# Mutating a nanobody against an MGS-like domain

A tyrosine on a β-strand is the only aromatic residue in this site, among helices and loops rich in charged side chains. The target is the MGS-like domain of the carbamoyl phosphate synthase large chain from Saccharolobus solfataricus, and the binder is a nanobody. Every structure here, and every gain, loss or tie, is computed rather than measured.

Target sequence: NRIPNKNGIALVYGNKNLDYLKDTADNLTRFGLTVYSISELPLQDIETIDKMKAEELVRAKKVEIIVTDGYLKKFDYNIRRTAVDYNIPIILNGRLGYEVSKAFLNYDSLTFFEISEYGGGI

Starting nanobody: QVQLVESGGGLVQAGGSLRLSCAASGITFSKFNMAWYRQDPGKQRALVARIFHRGYTAYDDSVKGRFTISRDNAKNTVHLQMNSLKPEDTAVYYCNAYNPLYSLDYWGQGTQVTVSS

Predicted structure:
């Protein structure tokens, strides 16, 4: 696999399907992204950042993709809304995130942006 | 003050080996992605190998199987083991430390690697 030209960020967090979220984080790391979770929603062996920092990074367009799962209501609303407003790919289903992350590792013909339009539930 | 200090470069015959080292100070080393880049005269620096803060590695296709990047977070060092060297590997090699959370991007001064026929 080719080495990516830059260190983009992925956010992976949530309170459901944690094994899928962890596997997604590992795949996105292999793809070339630096993955963070959110302090209140840690994943095993994934560095956390606080929610305000995550919101700042999304608003600054430093986040390439977001994958989350769970019933988070208002906790991550600003993150989700900002991602939509700034056209940052967001997947709201850990199992879908895992399948998308596998696809990135296997095929270079898929794009983040096209896949993000089909992300699972809020 | 942040410093990245490379060592281990030099002149070596084709087929030989070198081990580059980079000592980092002034950063929280375990939170940085570390990398080695090379630069040919008149060209932009090119990524050779990267090791993420989580320990995952990535390599340029031209060095896979010959070069190995590793890190020692206890000693704040990153290494590039360069085996089966070819004249085409001749370049200045730079250590890079990058933290994407704060867009911190630090570079060493470079070390010359010269591979003779």
């Amino acid at each position: 696999n080719r080495i990516p030209n830059k260190n983009g960020i992925a956010l992976v967090y949530g309170n459901k399907n944690l094994d899928y979220l962890k596997d997604t984080a590992d795949n996105l790391t292999r793809f070339g992204l630096t993955v963070y979770s959110i302090s209140e929603l840690p994943l095993q062996d994934i560095e956390t950042i606080d929610k305000m920092k995550a919101e700042e990074l999304v608003r600054a367009k430093k986040v390439e993709i977001i994958v989350t799962d769970g019933y988070l209501k208002k906790f991550d609303y600003n993150i989700r809304r900002t991602a939509v407003d700034y056209n940052i790919p967001i997947i709201l289903n850990g199992r879908l995130g895992y399948e998308v992350s596998k696809a990135f590792l296997n095929y270079d013909s898929l794009t983040f942006f096209e896949i993000s339009e089909y992300g699972g539930g809020i | 003050q942040v410093q990245l200090v490379e060592s281990g470069g030099g002149l070596v015959q084709a087929g030989g080996s070198l081990r580059l080292s980079c000592a980092a100070s002034g950063i929280t080393f375990s939170k940085f992605n570390m990398a080695w880049y090379r630069q040919d005269p008149g060209k932009q620096r090119a990524l050779v190998a990267r090791i993420f803060h989580r320990g995952y590695t990535a390599y340029d296709d031209s060095v896979k199987g010959r070069f190995t990047i590793s890190r020692d977070n206890a000693k704040n060092t990153v290494h590039l083991q360069m085996n089966s060297l070819k004249p085409e590997d001749t370049a200045v090699y730079y250590c890079n430390a990058y933290n994407p959370l704060y867009s911190l991007d630090y570079w060493g001064q470079g070390t010359q690697v010269t591979v003779s026929s």

Numbering is sequential along each chain, not by an antibody scheme. Each trial mutates the baseline, the best nanobody so far, and is compared with it.

## Trial 1: Y56T

What happens when CDR2's Tyr56 becomes threonine?

Prediction: The modelled interaction holds about level, so the baseline stays. Tyr56 hydrogen-bonds to target Asp26 and lies against Asp26, Thr29 and Arg30, whereas threonine keeps only Thr29. New contacts, from binder Phe52 to target Thr34 and binder His53 to target Glu47, may compensate.

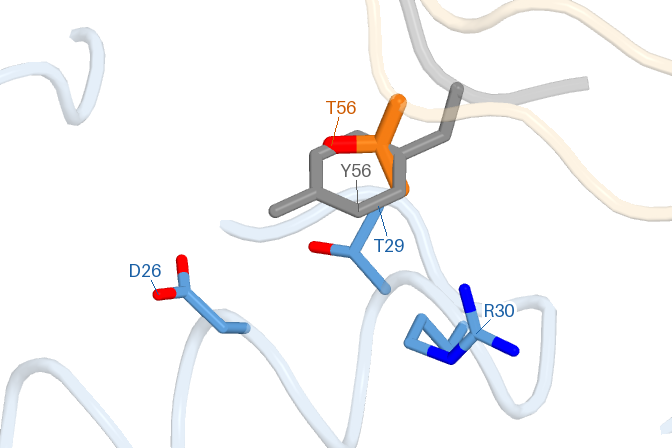
Y56T beside target Asp26, Thr29 and Arg30, with the old side chain gray, the new one orange and target residues blue. In every panel, a dashed line is a polar contact in that particular model; the description keeps to bonds found in a majority of the models.

## Trial 2: Y56F, L101F, S103D

How does the nanobody fare with phenylalanines at 56 and 101 and aspartate at 103?

Prediction: It is predicted to bind much more weakly, and the baseline stands. No reliable pose emerges. Phe56 lacks the hydroxyl that bonds to target Asp26, a ring may crowd Leu101's place against target Tyr36 and Ile49, and aspartate replaces a serine bonded to target Lys62. Their effects cannot be separated.

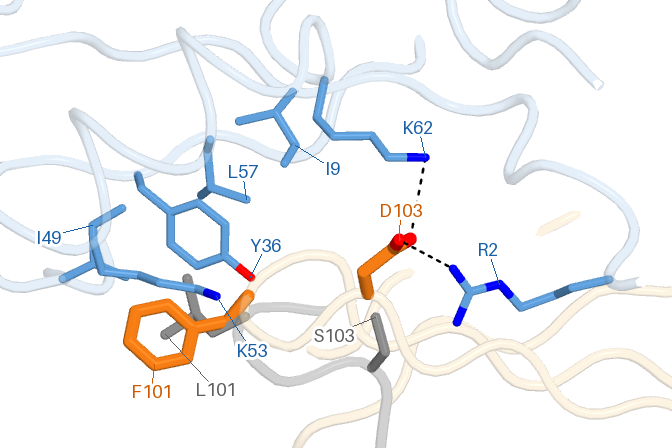
L101F and S103D near target Tyr36, Ile49 and Lys62.

## Trial 3: R50G, P100R

What follows from glycine at CDR2 position 50 and arginine at CDR3 position 100?

Prediction: The modelled interaction gets far weaker, and neither mutation is kept. Arg50 normally hydrogen-bonds to target Asn7, while Pro100 nestles against target Ile9, Thr34 and Tyr36. A long, charged arginine may suit that largely nonpolar patch poorly, but the variant's placement is uncertain.

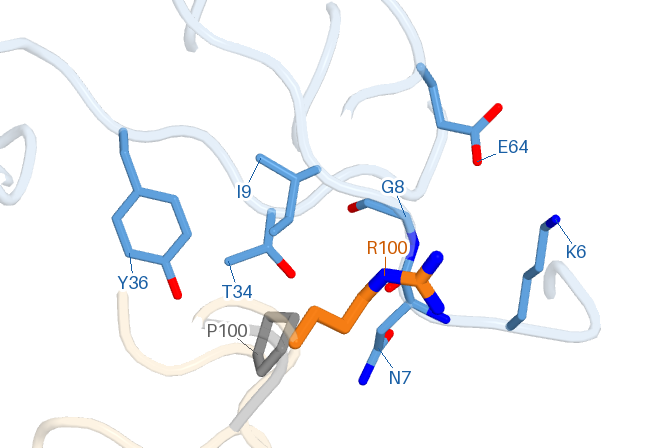
P100R laid onto the baseline pose, near target Ile9, Thr34 and Tyr36.

## Trial 4: H53D, R54F, Y56R

What do aspartate, phenylalanine and arginine do at these CDR2 positions?

Prediction: They are predicted to impair binding severely and are dropped. With no dependable pose, only the old contacts offer clues. Phenylalanine cannot reproduce Arg54's salt bridge to target Asp26 or its hydrogen bonds to Thr29 and the Asp45 backbone. Asp53 might also repel target Glu47, and Arg56 target Arg30.

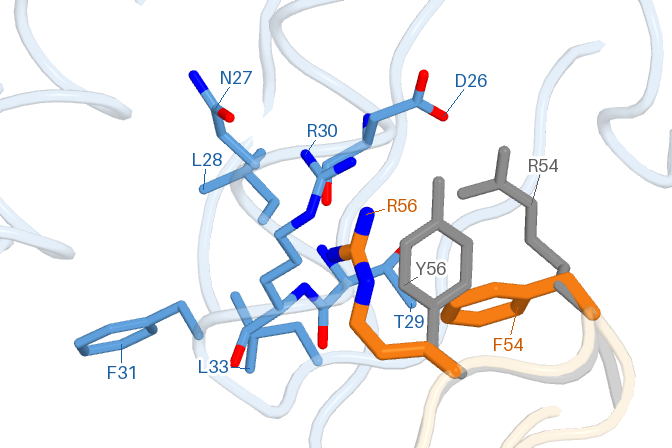
Y56R and R54F laid onto the baseline pose, near target Asp26, Thr29 and Arg30.

## Trial 5: N33P, Y56F, Y59F

What if CDR1's Asn33 becomes proline while Tyr56 and Tyr59 lose their hydroxyls?

Prediction: Much weaker binding is expected, leaving the baseline in place. The model settles on no clear pose. Proline cannot supply Asn33's hydrogen bond to target Thr34 and may distort the loop. Tyr59 has no stable target contact to lose, and Tyr56's bond to target Asp26 was dispensable in trial 1, so proline is the likeliest suspect.

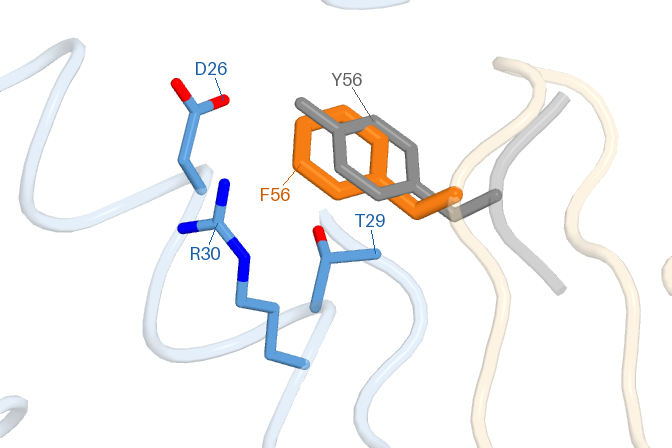
Y56F beside target Asp26, Thr29 and Arg30.

## Trial 6: R50S, Y56E, Y59L

How do serine at 50, glutamate at 56 and leucine at 59 compare?

Prediction: Modelled binding is essentially unchanged, and so is the baseline. Ser50 gives up target Asn7 and grazes Pro4, while Leu59 brushes target Asn1. Glu56 rests on target Thr29 but sits near the like-charged Asp26. New contacts, including binder Leu47 with target Pro4 and binder Pro100 with target Asn7, may offset these costs.

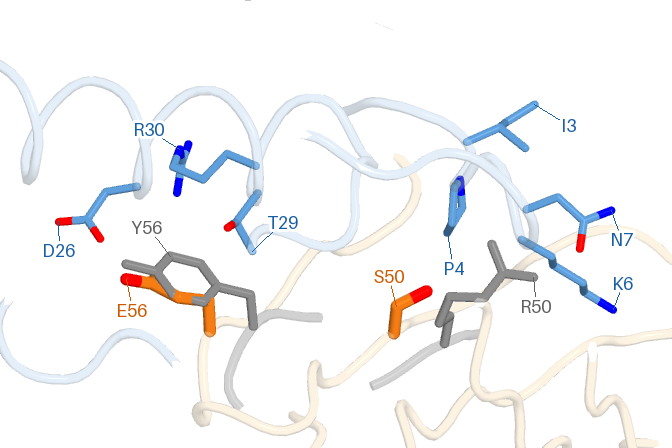
Y56E and R50S near target Pro4, Asn7, Asp26 and Thr29.

## Trial 7: R54K

What happens when lysine replaces Arg54?

Prediction: The mutation is predicted to impair binding and is discarded. Lysine keeps the charge, yet yields no trustworthy pose. Arginine's broad guanidinium group can donate hydrogen bonds in several directions, so lysine probably cannot bridge target Asp26, Thr29 and the Asp45 backbone as Arg54 does.

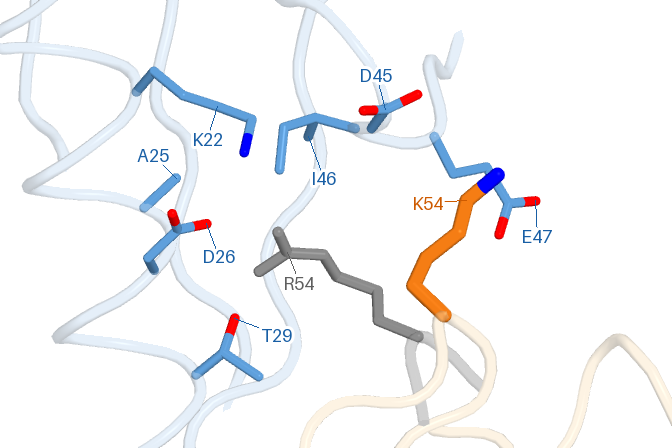
R54K among target Lys22, Asp26, Thr29 and Asp45.

## Trial 8: P100T

What does threonine do in place of Pro100?

Prediction: The modelled interaction gets much weaker, so proline stays. The variant cannot be placed reliably. Since even a small, uncharged replacement fares badly, proline's ring probably matters, both for fitting against target Ile9, Thr34 and Tyr36 and for shaping CDR3.

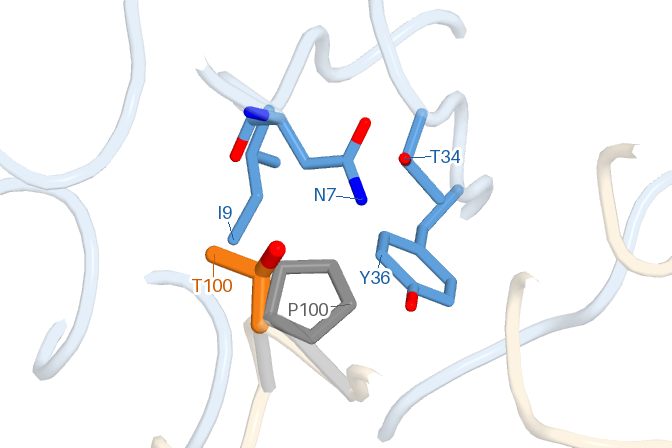
P100T laid onto the baseline pose, near target Ile9, Thr34 and Tyr36.

## Trial 9: H53Q, S103D

What comes of pairing glutamine at 53 with aspartate at 103?

Prediction: This nanobody is predicted to bind more tightly and becomes the baseline. His53 leans on target Glu47, whereas glutamine only skims it and the Thr34–Tyr36 strand. Asp103 trades serine's hydrogen bond to target Lys62 for light contact with Lys6 and Lys62. Charge attraction may help, but these faint contacts do not establish the cause.

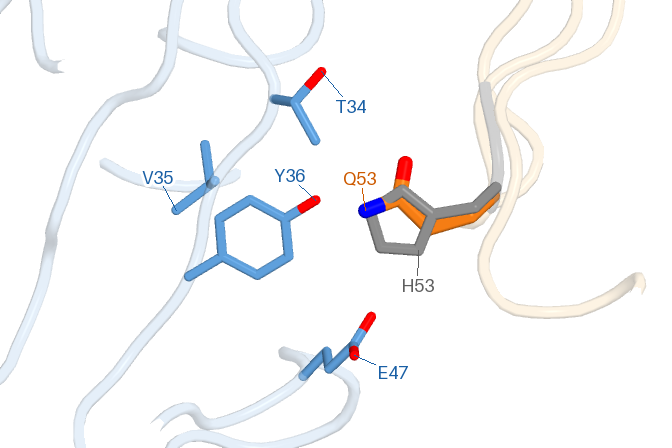
H53Q beside target Thr34, Val35, Tyr36 and Glu47.

## Trial 10: Y56T, A58L, Y98F

What is the effect of threonine at 56, leucine at 58 and phenylalanine at 98?

Prediction: The modelled interaction gets stronger, and all three are carried forward. Leu58 reaches target Ile3 and Arg30, where alanine made no lasting contact. Thr56 gives up target Asp26 but retains Thr29 and Arg30, and CDR3's Phe98 adds target Asn7 to its Lys6 contact. Leucine's added nonpolar surface is a plausible contributor, though it is not tested alone.

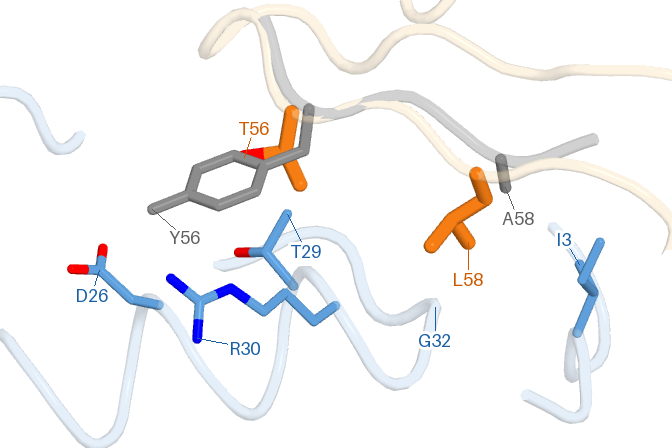
Y56T and A58L near target Ile3, Asp26, Thr29 and Arg30.

## Trial 11: K31Y, R54L

How does the interface respond to tyrosine at CDR1 position 31 and leucine at 54?

Prediction: The pair is predicted to impair binding greatly and is set aside. Lys31's salt bridge to target Glu47 disappears, and tyrosine finds no steady partner. Leu54 touches target Ile46 and Glu47 but cannot make arginine's bonds to Asp26 and Thr29. Removing both positive charges from this acidic region probably explains the loss.

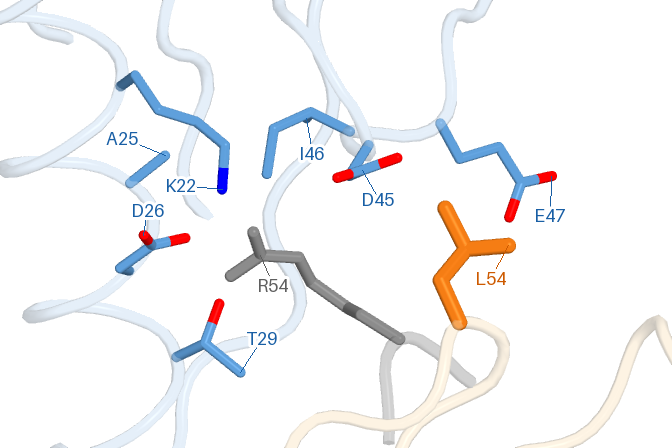
R54L near target Asp26, Thr29, Ile46 and Glu47.

## Trial 12: F52D, L58Q, D105N

What happens with aspartate at 52, glutamine at 58 and asparagine at 105?

Prediction: Modelled binding gets weaker, and the baseline holds. Phe52 covers target Thr29, Gly32, Leu33 and Thr34, while aspartate scarcely reaches Thr29. Gln58 exchanges leucine's packing for hydrogen bonds to the backbone of target Arg30 and Phe31. CDR3's Asn105 loses aspartate's salt bridge to target Lys6. The new bonds apparently cannot repay these losses.

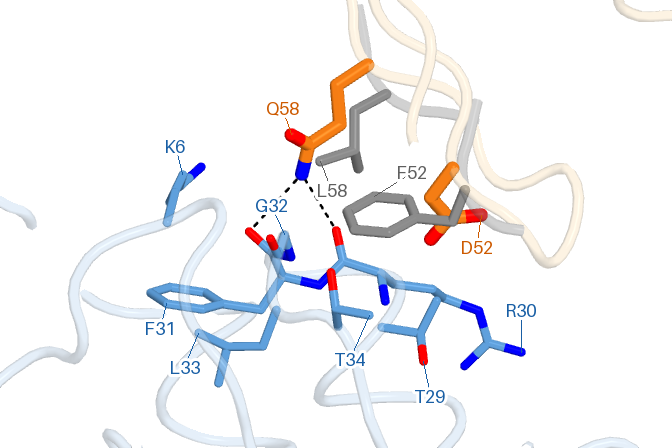
L58Q and F52D near target Thr29, Arg30, Phe31 and Thr34.

## Trial 13: F52I

How does isoleucine fare in place of Phe52?

Prediction: The variant is predicted to bind more weakly and is not kept. Isoleucine only grazes target Thr29, Gly32 and Leu33, and misses Thr34. Binder Pro100 also loses its backbone hydrogen bond to target Lys62. A side chain branched close to the backbone may lack the reach this spot needs.

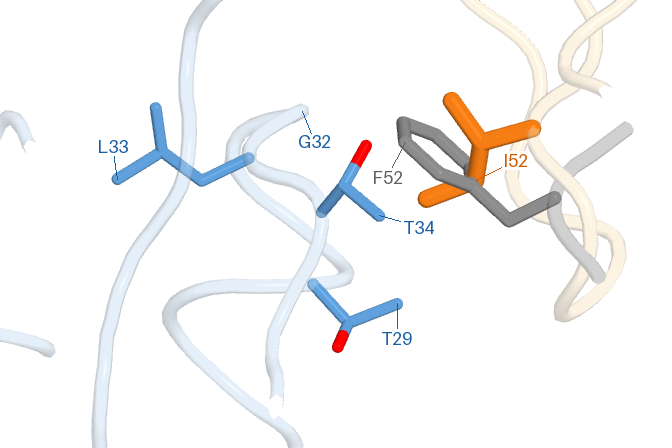
F52I beside target Thr29, Gly32, Leu33 and Thr34.

## Trial 14: F52M

How does methionine fare in place of Phe52?

Prediction: It is predicted to improve binding and joins the baseline. Met52 rests on target Thr29 and Thr34, giving up Gly32 and Leu33. Binder Arg54 regains the bond to the target Asp45 backbone lost in trial 10, although Pro100 slips off target Tyr36. The contacts alone do not explain the gain, but a long, flexible chain may fit better than a rigid ring or branched isoleucine.

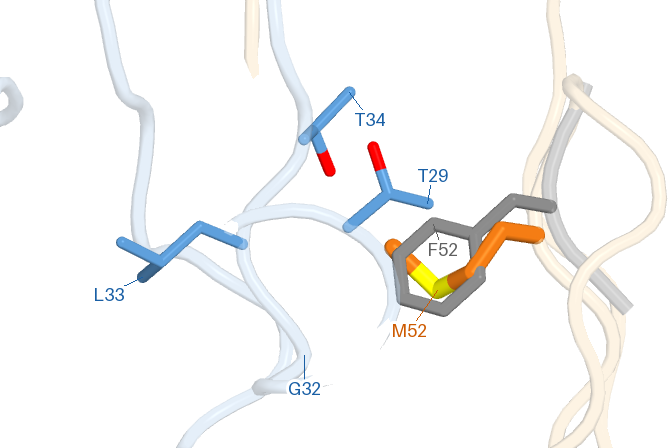
F52M beside target Thr29, Gly32, Leu33 and Thr34.

## Trial 15: L101V

What follows when CDR3's Leu101 shortens to valine?

Prediction: The modelled interaction gets weaker, so leucine remains. Leu101 sits against target Tyr36 and Ile49, and its backbone hydrogen-bonds to target Lys53. Valine touches Tyr36, Lys53 and Leu57 but loses Ile49 and that bond, suggesting that leucine's length and shape matter.

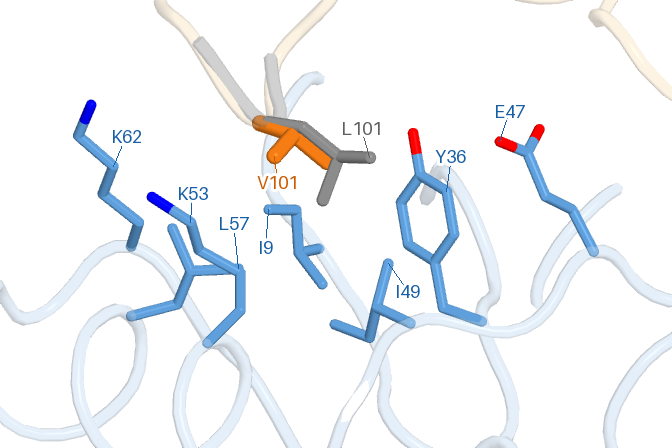
L101V among target Tyr36, Ile49, Lys53 and Leu57.

## Trial 16: T56N, Y59M, D103Y

What do asparagine at 56, methionine at 59 and tyrosine at 103 bring?

Prediction: Far weaker binding is expected, and none is retained. The nanobody shifts on the target. Asn56 loses target Arg30, Met59 loses tyrosine's faint touch on target Ile3, and binder Met52 leaves target Thr29. Tyr103 cannot keep the salt bridge that Asp103 now makes with target Lys62, a likely but unproven cause.

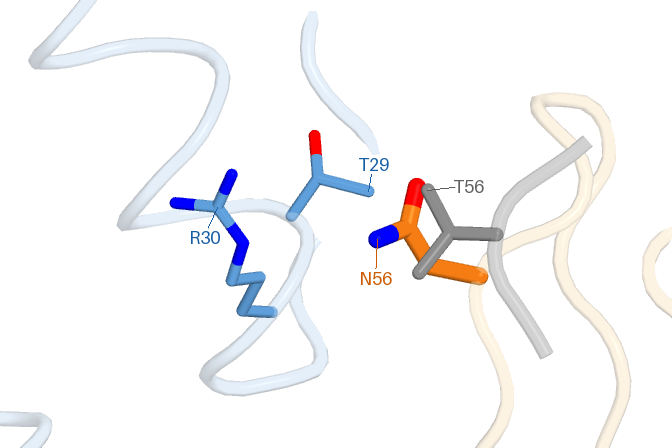
T56N beside target Thr29 and Arg30.

## Trial 17: F98Y

What happens when Phe98 returns to tyrosine?

Prediction: The modelled interaction is about the same, and the baseline keeps phenylalanine. Phe98 lies against target Lys6, whereas tyrosine just brushes Asn7. Either ring seems acceptable here.

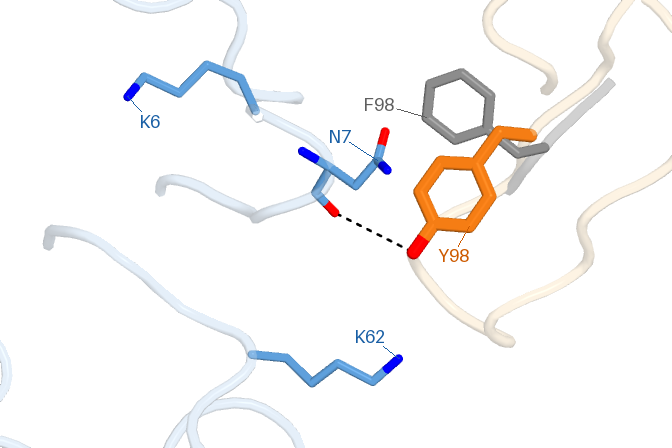
F98Y near target Lys6, Asn7 and Lys62.

## Trial 18: Q53H, L58A, F98Y

What if positions 53, 58 and 98 all return to their starting residues?

Prediction: The reversal is predicted to impair binding sharply and is rejected. His53 gains a hydrogen bond to target Glu47, Tyr98 moves from target Lys6 to Asn7, and Ala58 loses target Ile3 and Arg30. Since F98Y alone is neutral, the loss probably comes from 53 or 58, with leucine's missing packing the more visible explanation.

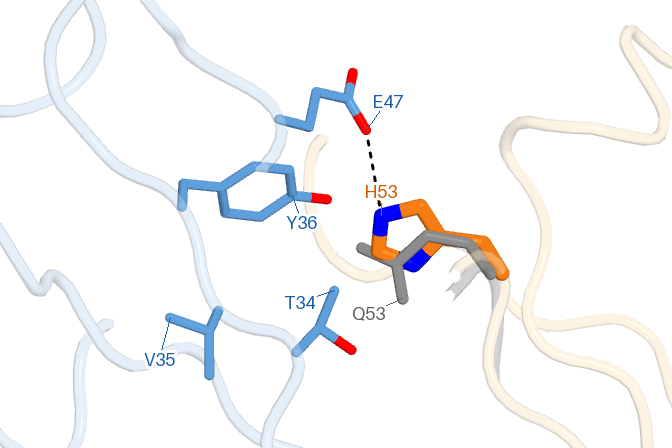
Q53H beside target Thr34, Val35, Tyr36 and Glu47.

## The resulting nanobody

The best design comes from trial 14 and carries F52M, H53Q, Y56T, A58L, Y98F and S103D. It is predicted to bind much more tightly than the starting nanobody, and its interface is modelled with confidence.

Final sequence: QVQLVESGGGLVQAGGSLRLSCAASGITFSKFNMAWYRQDPGKQRALVARIMQRGTTLYDDSVKGRFTISRDNAKNTVHLQMNSLKPEDTAVYYCNAFNPLYDLDYWGQGTQVTVSS

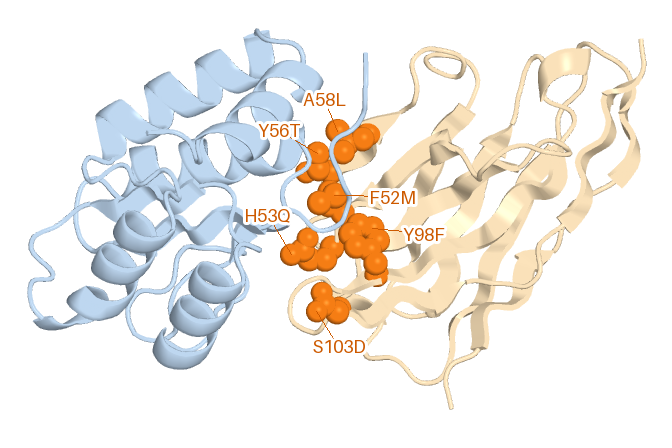
The final complex, with the target pale blue, the binder pale orange and side chains that differ from the start as orange spheres.

## What this target wants from a binder

The predictions favor a nonpolar CDR3 tip, with Pro100 against target Ile9 and Thr34 and Leu101 against target Tyr36 and Ile49. In CDR2, they favor Arg54 linking target Asp26, Thr29 and Asp45, and flexible Met52 across target Thr29 and Thr34. Each of these binder positions is supported by a single-mutation trial.

Combined mutations give less certain support to Leu58 against target Ile3 and Arg30, Gln53 beside the target strand, and Asn33 bonded to target Thr34. The same holds for the charge pairs of binder Lys31 with target Glu47, binder Asp103 with target Lys62, and binder Asp105 with target Lys6.

Binder position 56 accepts tyrosine or threonine, and 98 accepts tyrosine or phenylalanine. The predictions argue against replacing Pro100, shortening Leu101 to valine, putting isoleucine at 52, or exchanging Arg54 even for lysine.